# Recognising a mixed β-sheet surface on a SnoaL-like protein

A β-sheet that sets aromatic and aliphatic side chains beside charged ones poses a double problem: a binder must cover the nonpolar surface without stranding polar groups away from water. Here the sheet belongs to a SnoaL-like domain-containing protein from Actinomycetes, and a 77-residue minibinder meets it with its third and fourth helices. All structures and binding effects described are computed, not measured.

Target sequence: MTDNIRDRVDLFLRVLEKYDFAAAQEMCTKKAVVWQNDGKKEQAIGERLDQFRSFVTTVDSIRYEVLRRFDAPDEVMQQHVLHLNMTDGSSNALNALLHFRFEDGLIDRIEEYVYPMPASGEAA

Starting binder: MSDEEELLELLRSFFKENPEYRSKVSEEFLKEAARQSKKLVRIFARVAGKPSFSSLSEENKKVLAEIVFFSFFRLNQ

Predicted starting complex, target first:
Amino acid sequence: MTDNIRDRVDLFLRVLEKYDFAAAQEMCTKKAVVWQNDGKKEQAIGERLDQFRSFVTTVDSIRYEVLRRFDAPDEVMQQHVLHLNMTDGSSNALNALLHFRFEDGLIDRIEEYVYPMPASGEAA
Amino acid sequence: MSDEEELLELLRSFFKENPEYRSKVSEEFLKEAARQSKKLVRIFARVAGKPSFSSLSEENKKVLAEIVFFSFFRLNQ
């Protein structure tokens, strides 16, 4: 496999879909941080994963749908939809652009740009 | 035209296509979004293997403009 960084991002998404947050954290450097476009300062990866663990207590399943992905040495840029099947029976979707930066094969920084879904085709 | 100016034109076009934001978006908002997004735009182009925003495909330019618009809108609610 010539695109090892792509495979690492794929594995990270699959690990999160299984709610295996310990495995997700092991894919990151000890100093790894996450920044989001929410006006708050960046967080250590462990703090962000703890937030995600709490969030999914109301979510029966999640699934990442990757729309486009680019990679460079030690970087991945990915646009995706995160599909959520909520415990109350509803479904939600979150769009995001993610920039992954790697150090020695581990995720060292994630920048997340969350944005609403475009209008449905019905409005066209 | 500079990358920032080209992005600004795409943001203006996106604004016209999404009139529900008309009362919450000004020309100054769009200019600031373009200015504040220079790092993201540069990183996106670099990771996509392109030397600049202007060299991205039209599809990728529009995707990035949409993300810039909504990301900046989210930060300024």

Each mutant is made from, and compared with, the incumbent, meaning the best design so far.

## 1. E66D

Binder E66, on helix 4, only grazes target P118. Predicted binding after E66D remains comparable, and the replacement is not kept. The shorter acid has no steady contact, suggesting a peripheral position.

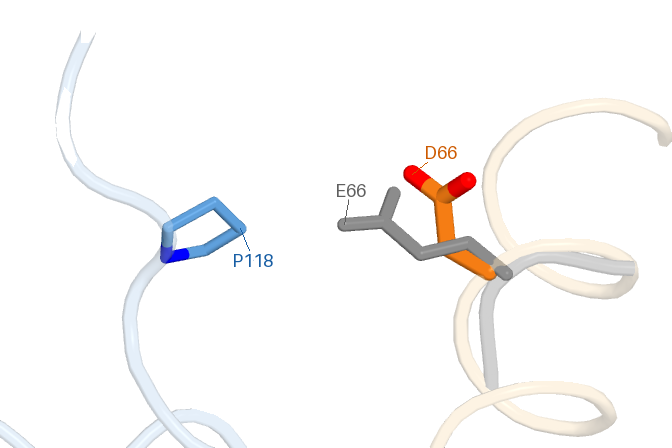
E66D near target P118, with the old side chain gray, the new one orange and the target blue. In every panel, a dashed line is a polar contact in that particular model; only those that persist from model to model count as bonds in the text.

## 2. F44I and V47S

On helix 3, binder F44 rests on target F70, M77 and L97, while binder V47 nestles among target F70, D71, E75, V76 and M77. The computed binding call for the pair is essentially no change, so the incumbent stays.

I44 retains only target M77, and S47 hydrogen-bonds to target E75. That bond, with new packing by binder I43, R46 and V63, may offset the lost nonpolar contact.

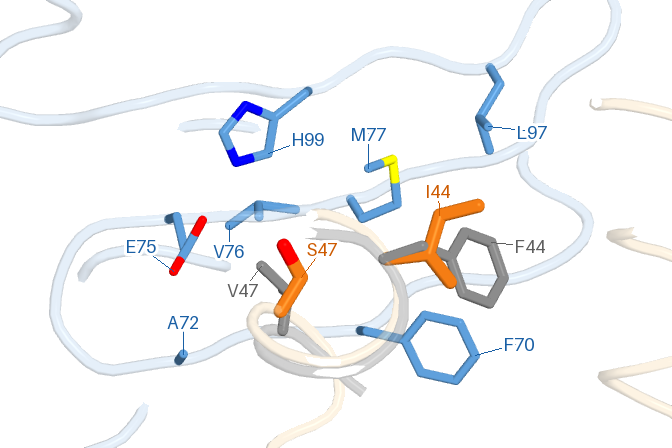
F44I and V47S beside target F70, E75, M77 and L97.

## 3. F44W and V47A

Over the same patch around target F70 and M77, binder F44 grows and V47 shrinks. This mutant shows far poorer predicted binding.

W44 keeps the old partners and adds target R68, but A47 scarcely reaches the surface. Lost valine packing or an awkward indole could be responsible; the pair does not separate them.

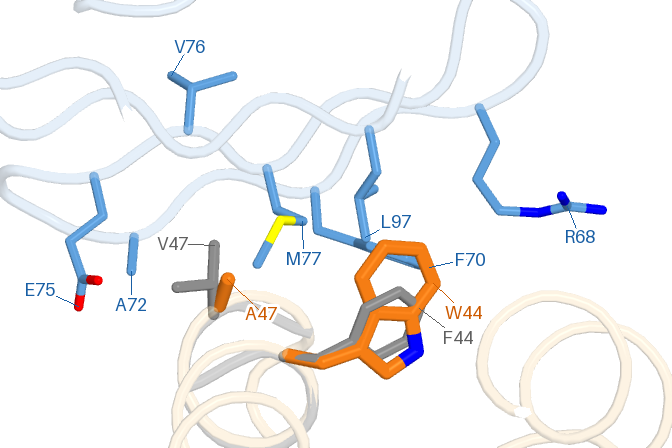
F44W and V47A with target R68, F70, M77 and L97.

## 4. V47F and E59Y

Binder V47 sits against target F70 and M77, and binder E59, on helix 4, forms a salt bridge with target R68. Both become aromatic. Against the incumbent, modelled binding is judged far worse.

No reliable binding arrangement emerges. Crowding at position 47 and removal of the salt bridge are both plausible causes.

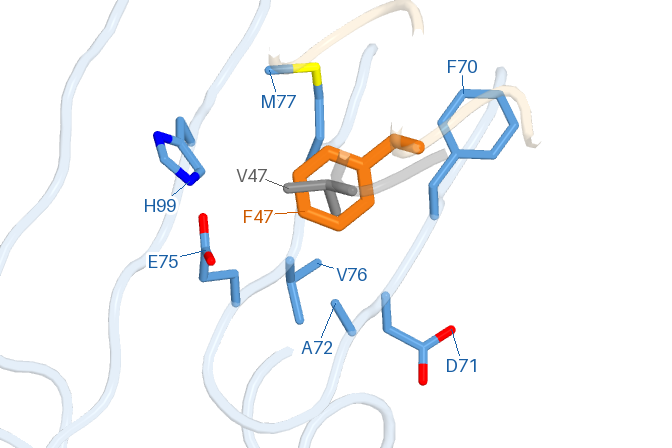
V47F among target F70, E75, M77 and H99.

## 5. E6D and F70H

Binder E6, on helix 1, has no lasting target contact, whereas the binder's own F70, on helix 4, lies against target Y115 and P116. In this mutant, the predicted interaction is greatly weakened.

D6 remains uninvolved. H70 keeps target Y115 but loses P116, and binder F44 and V47 also shed contacts. The smaller, more polar ring is the likelier cause, although it is not tested alone.

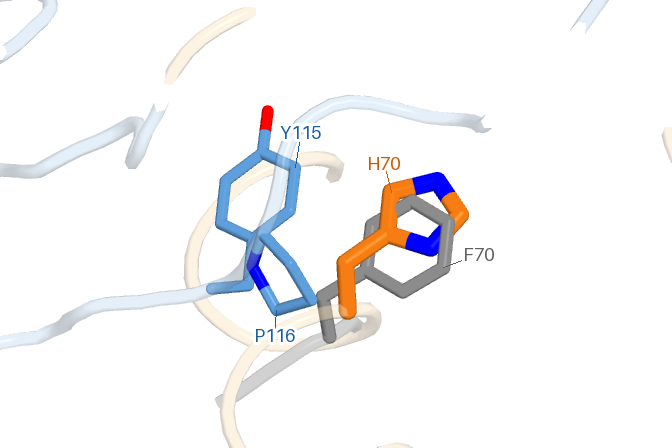
Binder F70H beside target Y115 and P116.

## 6. R74H

Binder R74, on helix 4, lies along target loop residues N37 and D38, hydrogen-bonding to the side chain and backbone of N37. Introducing R74H is expected to leave binding intact, and the incumbent stands.

H74 trades the loop for target P116, while binder K39 gains a salt bridge with target E111. The arginine's hydrogen bonds appear replaceable.

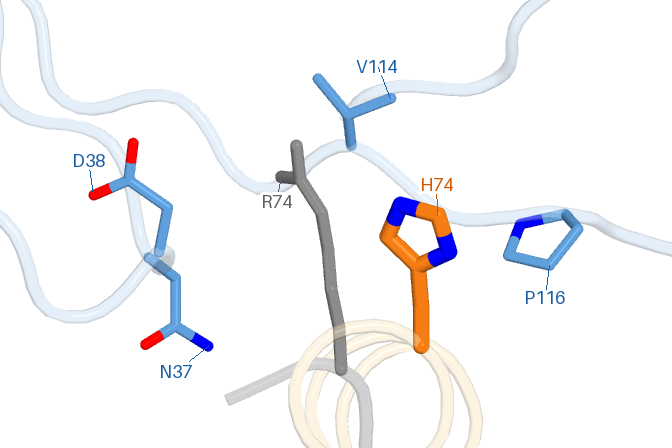
R74H with target N37, D38, V114 and P116.

## 7. V47R

Binder V47, packed between target F70, E75 and their neighbours, now changes alone. Predicted binding after V47R deteriorates sharply.

The complex cannot be modelled with confidence. Nearby target acids might seem to invite arginine, but its long, charged side chain probably cannot fit where compact valine does.

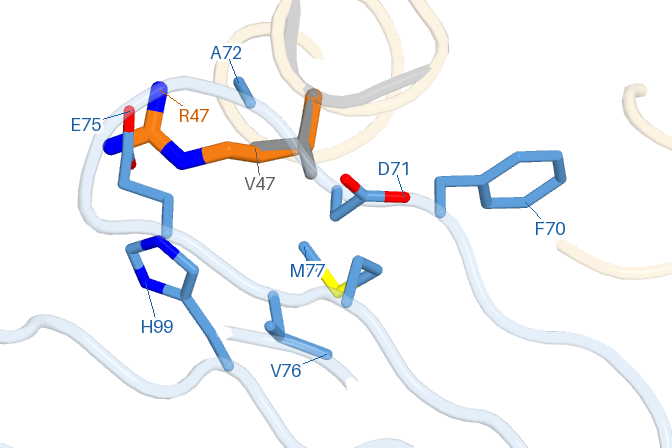
V47R laid onto the earlier design's pose, near target F70, D71, E75 and M77.

## 8. N60L

Binder N60, on helix 4, hydrogen-bonds to target R68. The predicted call for N60L is no appreciable change, and asparagine stays.

Leucine leans on target F70 instead, apparently exchanging a polar contact for a nonpolar one of similar worth.

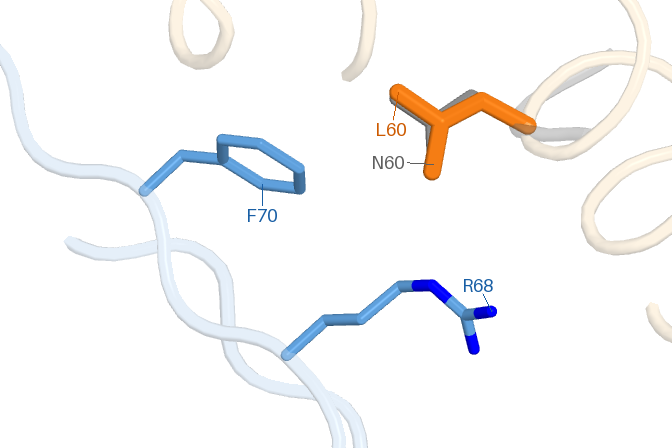
N60L beside target R68 and F70.

## 9. I67F

Binder I67, on helix 4, touches target L97 and Y115. The I67F mutant shows about the same computed binding and is not adopted.

The ring keeps both partners and adds target Q79, N95, A96 and Y113. The contacts do not explain why this wider coverage brings no gain.

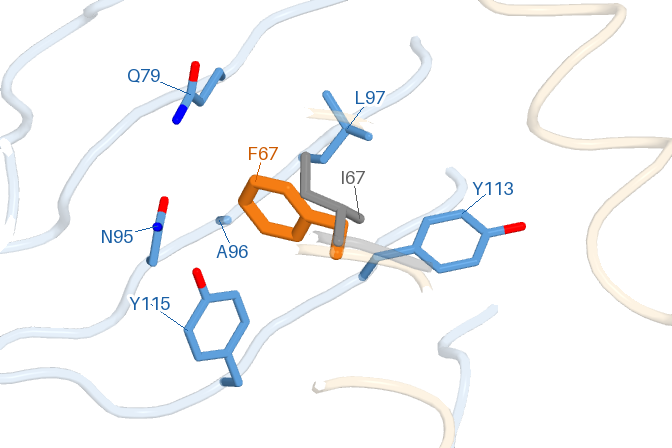
I67F with target Q79, N95, A96, L97, Y113 and Y115.

## 10. I43F

Binder I43, on helix 3, rests against target H99. Compared with the incumbent, I43F is judged roughly equivalent in predicted binding, so isoleucine remains.

F43 retains target H99 and reaches R101. There seems to be room for a ring, but little reward.

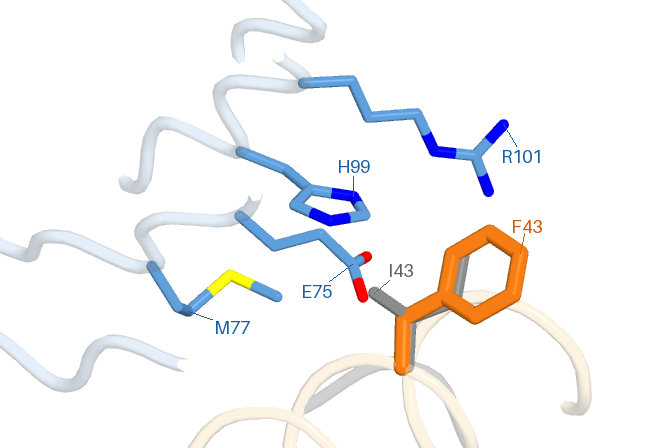
I43F near target E75, M77, H99 and R101.

## 11. S71L

Binder S71, on helix 4, hydrogen-bonds to target N37. In the S71L mutant, the modelled interaction is preserved, without displacing the incumbent.

Leucine settles against target Y113 and Y115, while binder positions 71, 74 and 75 all lose loop contacts. Packing on the sheet may simply balance a looser hold on the loop.

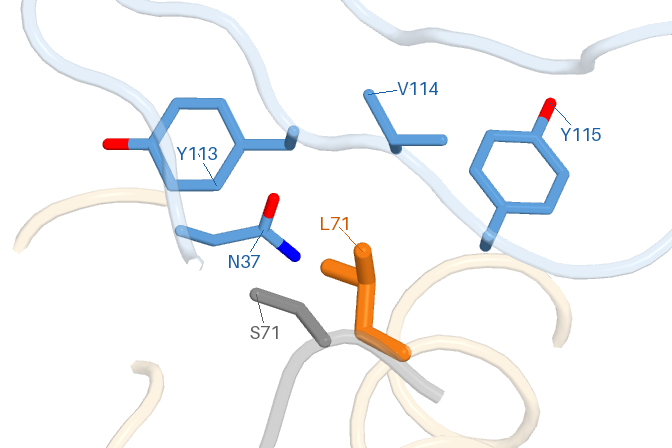
S71L with target N37, Y113, V114 and Y115.

## 12. V47Q and F70Y

Binder V47 occupies the patch around target M77, and binder F70 covers target Y115 and P116. Introducing V47Q with F70Y is predicted to lower binding.

Q47 hydrogen-bonds to the backbone of target F70 but loses target D71 and V76, and Y70 loses target P116. Either loss of packing might outweigh the new bond.

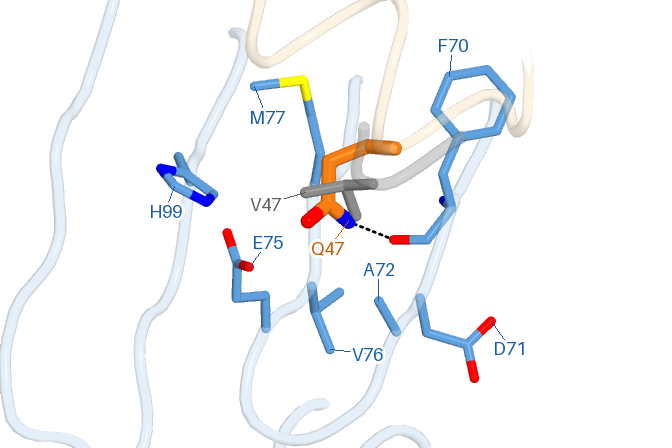
V47Q among target F70, D71, E75, V76 and M77.

## 13. R74A

Alanine removes the side chain with which binder R74 engages target N37 and D38. Computed binding after R74A remains comparable, and the starting design is still the incumbent.

A74 merely brushes target P116, while binder L40 and V63 gain contacts. As with histidine, the inference is that arginine offers little net benefit here.

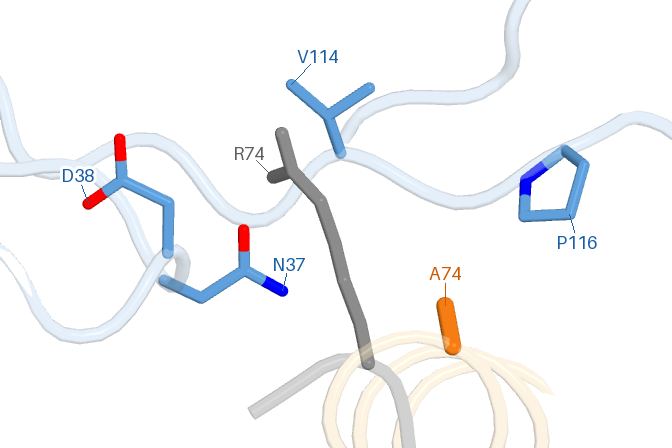
R74A near target N37, D38, V114 and P116.

## 14. S71N and R74W

Binder S71 and R74, both hydrogen-bonded to target N37, change together. The predicted binding call is a gain, and this mutant becomes the incumbent.

N71 keeps the bond to target N37, adds one to the backbone of target V114 and touches target Y113. W74 lies against target P116. The amide plausibly links loop and strand, while the indole offers proline a broad nonpolar face. Neither replacement can be credited alone.

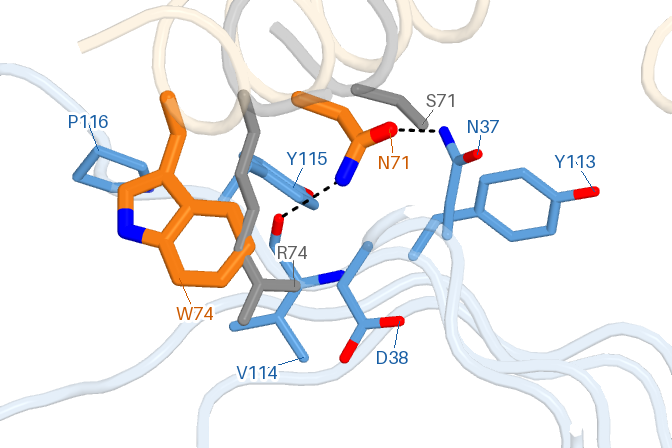
S71N and R74W with target N37, Y113, V114 and P116.

## 15. N71A

With W74 in place, binder N71 gives up the amide that joins target N37 and V114. The N71A mutant shows poorer predicted binding, so asparagine is retained.

A71 bonds to target N37 only through its own backbone, and binder L75 loses contact with that residue. This supports a real contribution from asparagine, while leaving tryptophan's share unsettled.

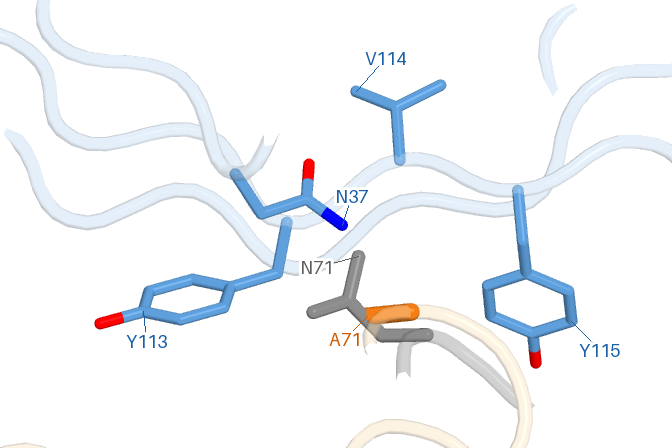
N71A beside target N37, Y113, V114 and Y115.

## 16. F44Y

Binder F44, over target F70, M77 and L97, acquires a hydroxyl. Against the incumbent, its modelled binding is judged better, and F44Y is carried forward.

Y44 has the same partners, and binder N60 now also touches target F70. No hydrogen bond from the hydroxyl to the target appears, so the contacts leave the gain largely unexplained.

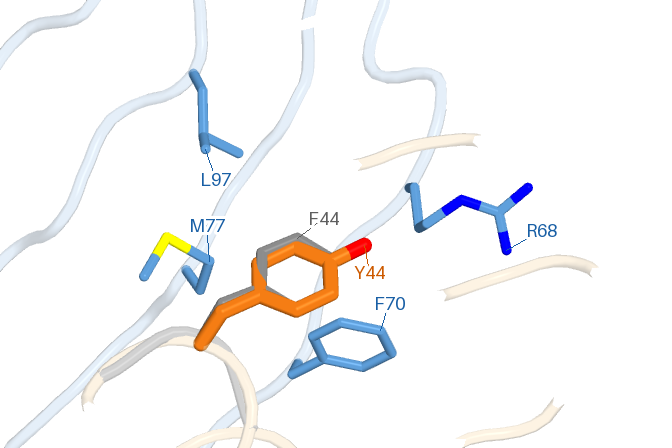
F44Y with target R68, F70, M77 and L97.

## 17. R46Y and V63N

Binder R46, on helix 3, forms a salt bridge with target E75, and binder V63, on helix 4, leans on target R68. In the double mutant, the predicted interaction is preserved, and neither replacement is kept.

Y46 packs against target A72 and E75, while N63 keeps target R68 and hydrogen-bonds to target Q79. These contacts may compensate for the missing salt bridge.

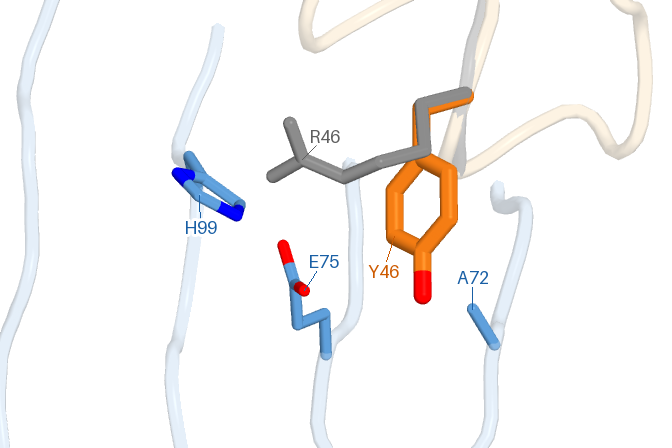
R46Y near target A72, E75 and H99.

## What the target asks of a binder

The best design carries F44Y, S71N and R74W. It is predicted to bind far better than the start, with a confidently modelled interface.

Final binder: MSDEEELLELLRSFFKENPEYRSKVSEEFLKEAARQSKKLVRIYARVAGKPSFSSLSEENKKVLAEIVFFNFFWLNQ

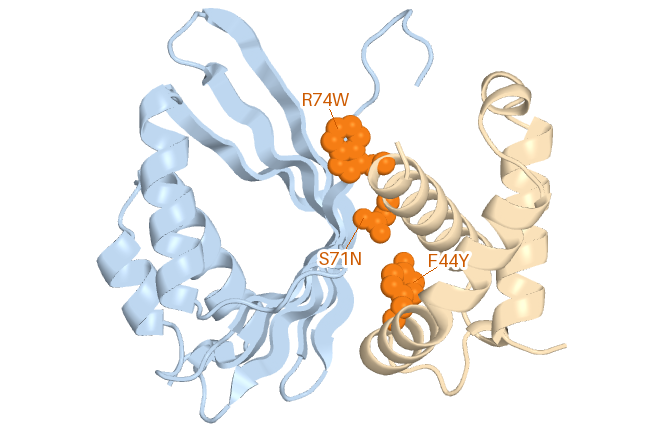
The final complex, with the target pale blue, the binder pale orange and the side chains that differ from the start as orange spheres.

On binder helix 3, the predictions favor tyrosine at 44 and compact valine at 47, covering the patch around target F70 and M77. On helix 4, they favor phenylalanine at 70 against target Y115, and asparagine at 71 bridging target N37 and V114, accompanied by tryptophan at 74 on target P116. Binder L40, I43 and I67 supply further nonpolar packing, while K39, R46 and E59 pair with target E111, E75 and R68, respectively.

The predictions argue most directly against arginine at binder 47. Phenylalanine, glutamine or alanine there, tryptophan at 44, tyrosine at 59 and more polar rings at 70 also warrant caution, although that evidence comes from double mutants. Larger rings at 43 and 67 add contacts without a predicted gain, so fit appears to matter more than coverage.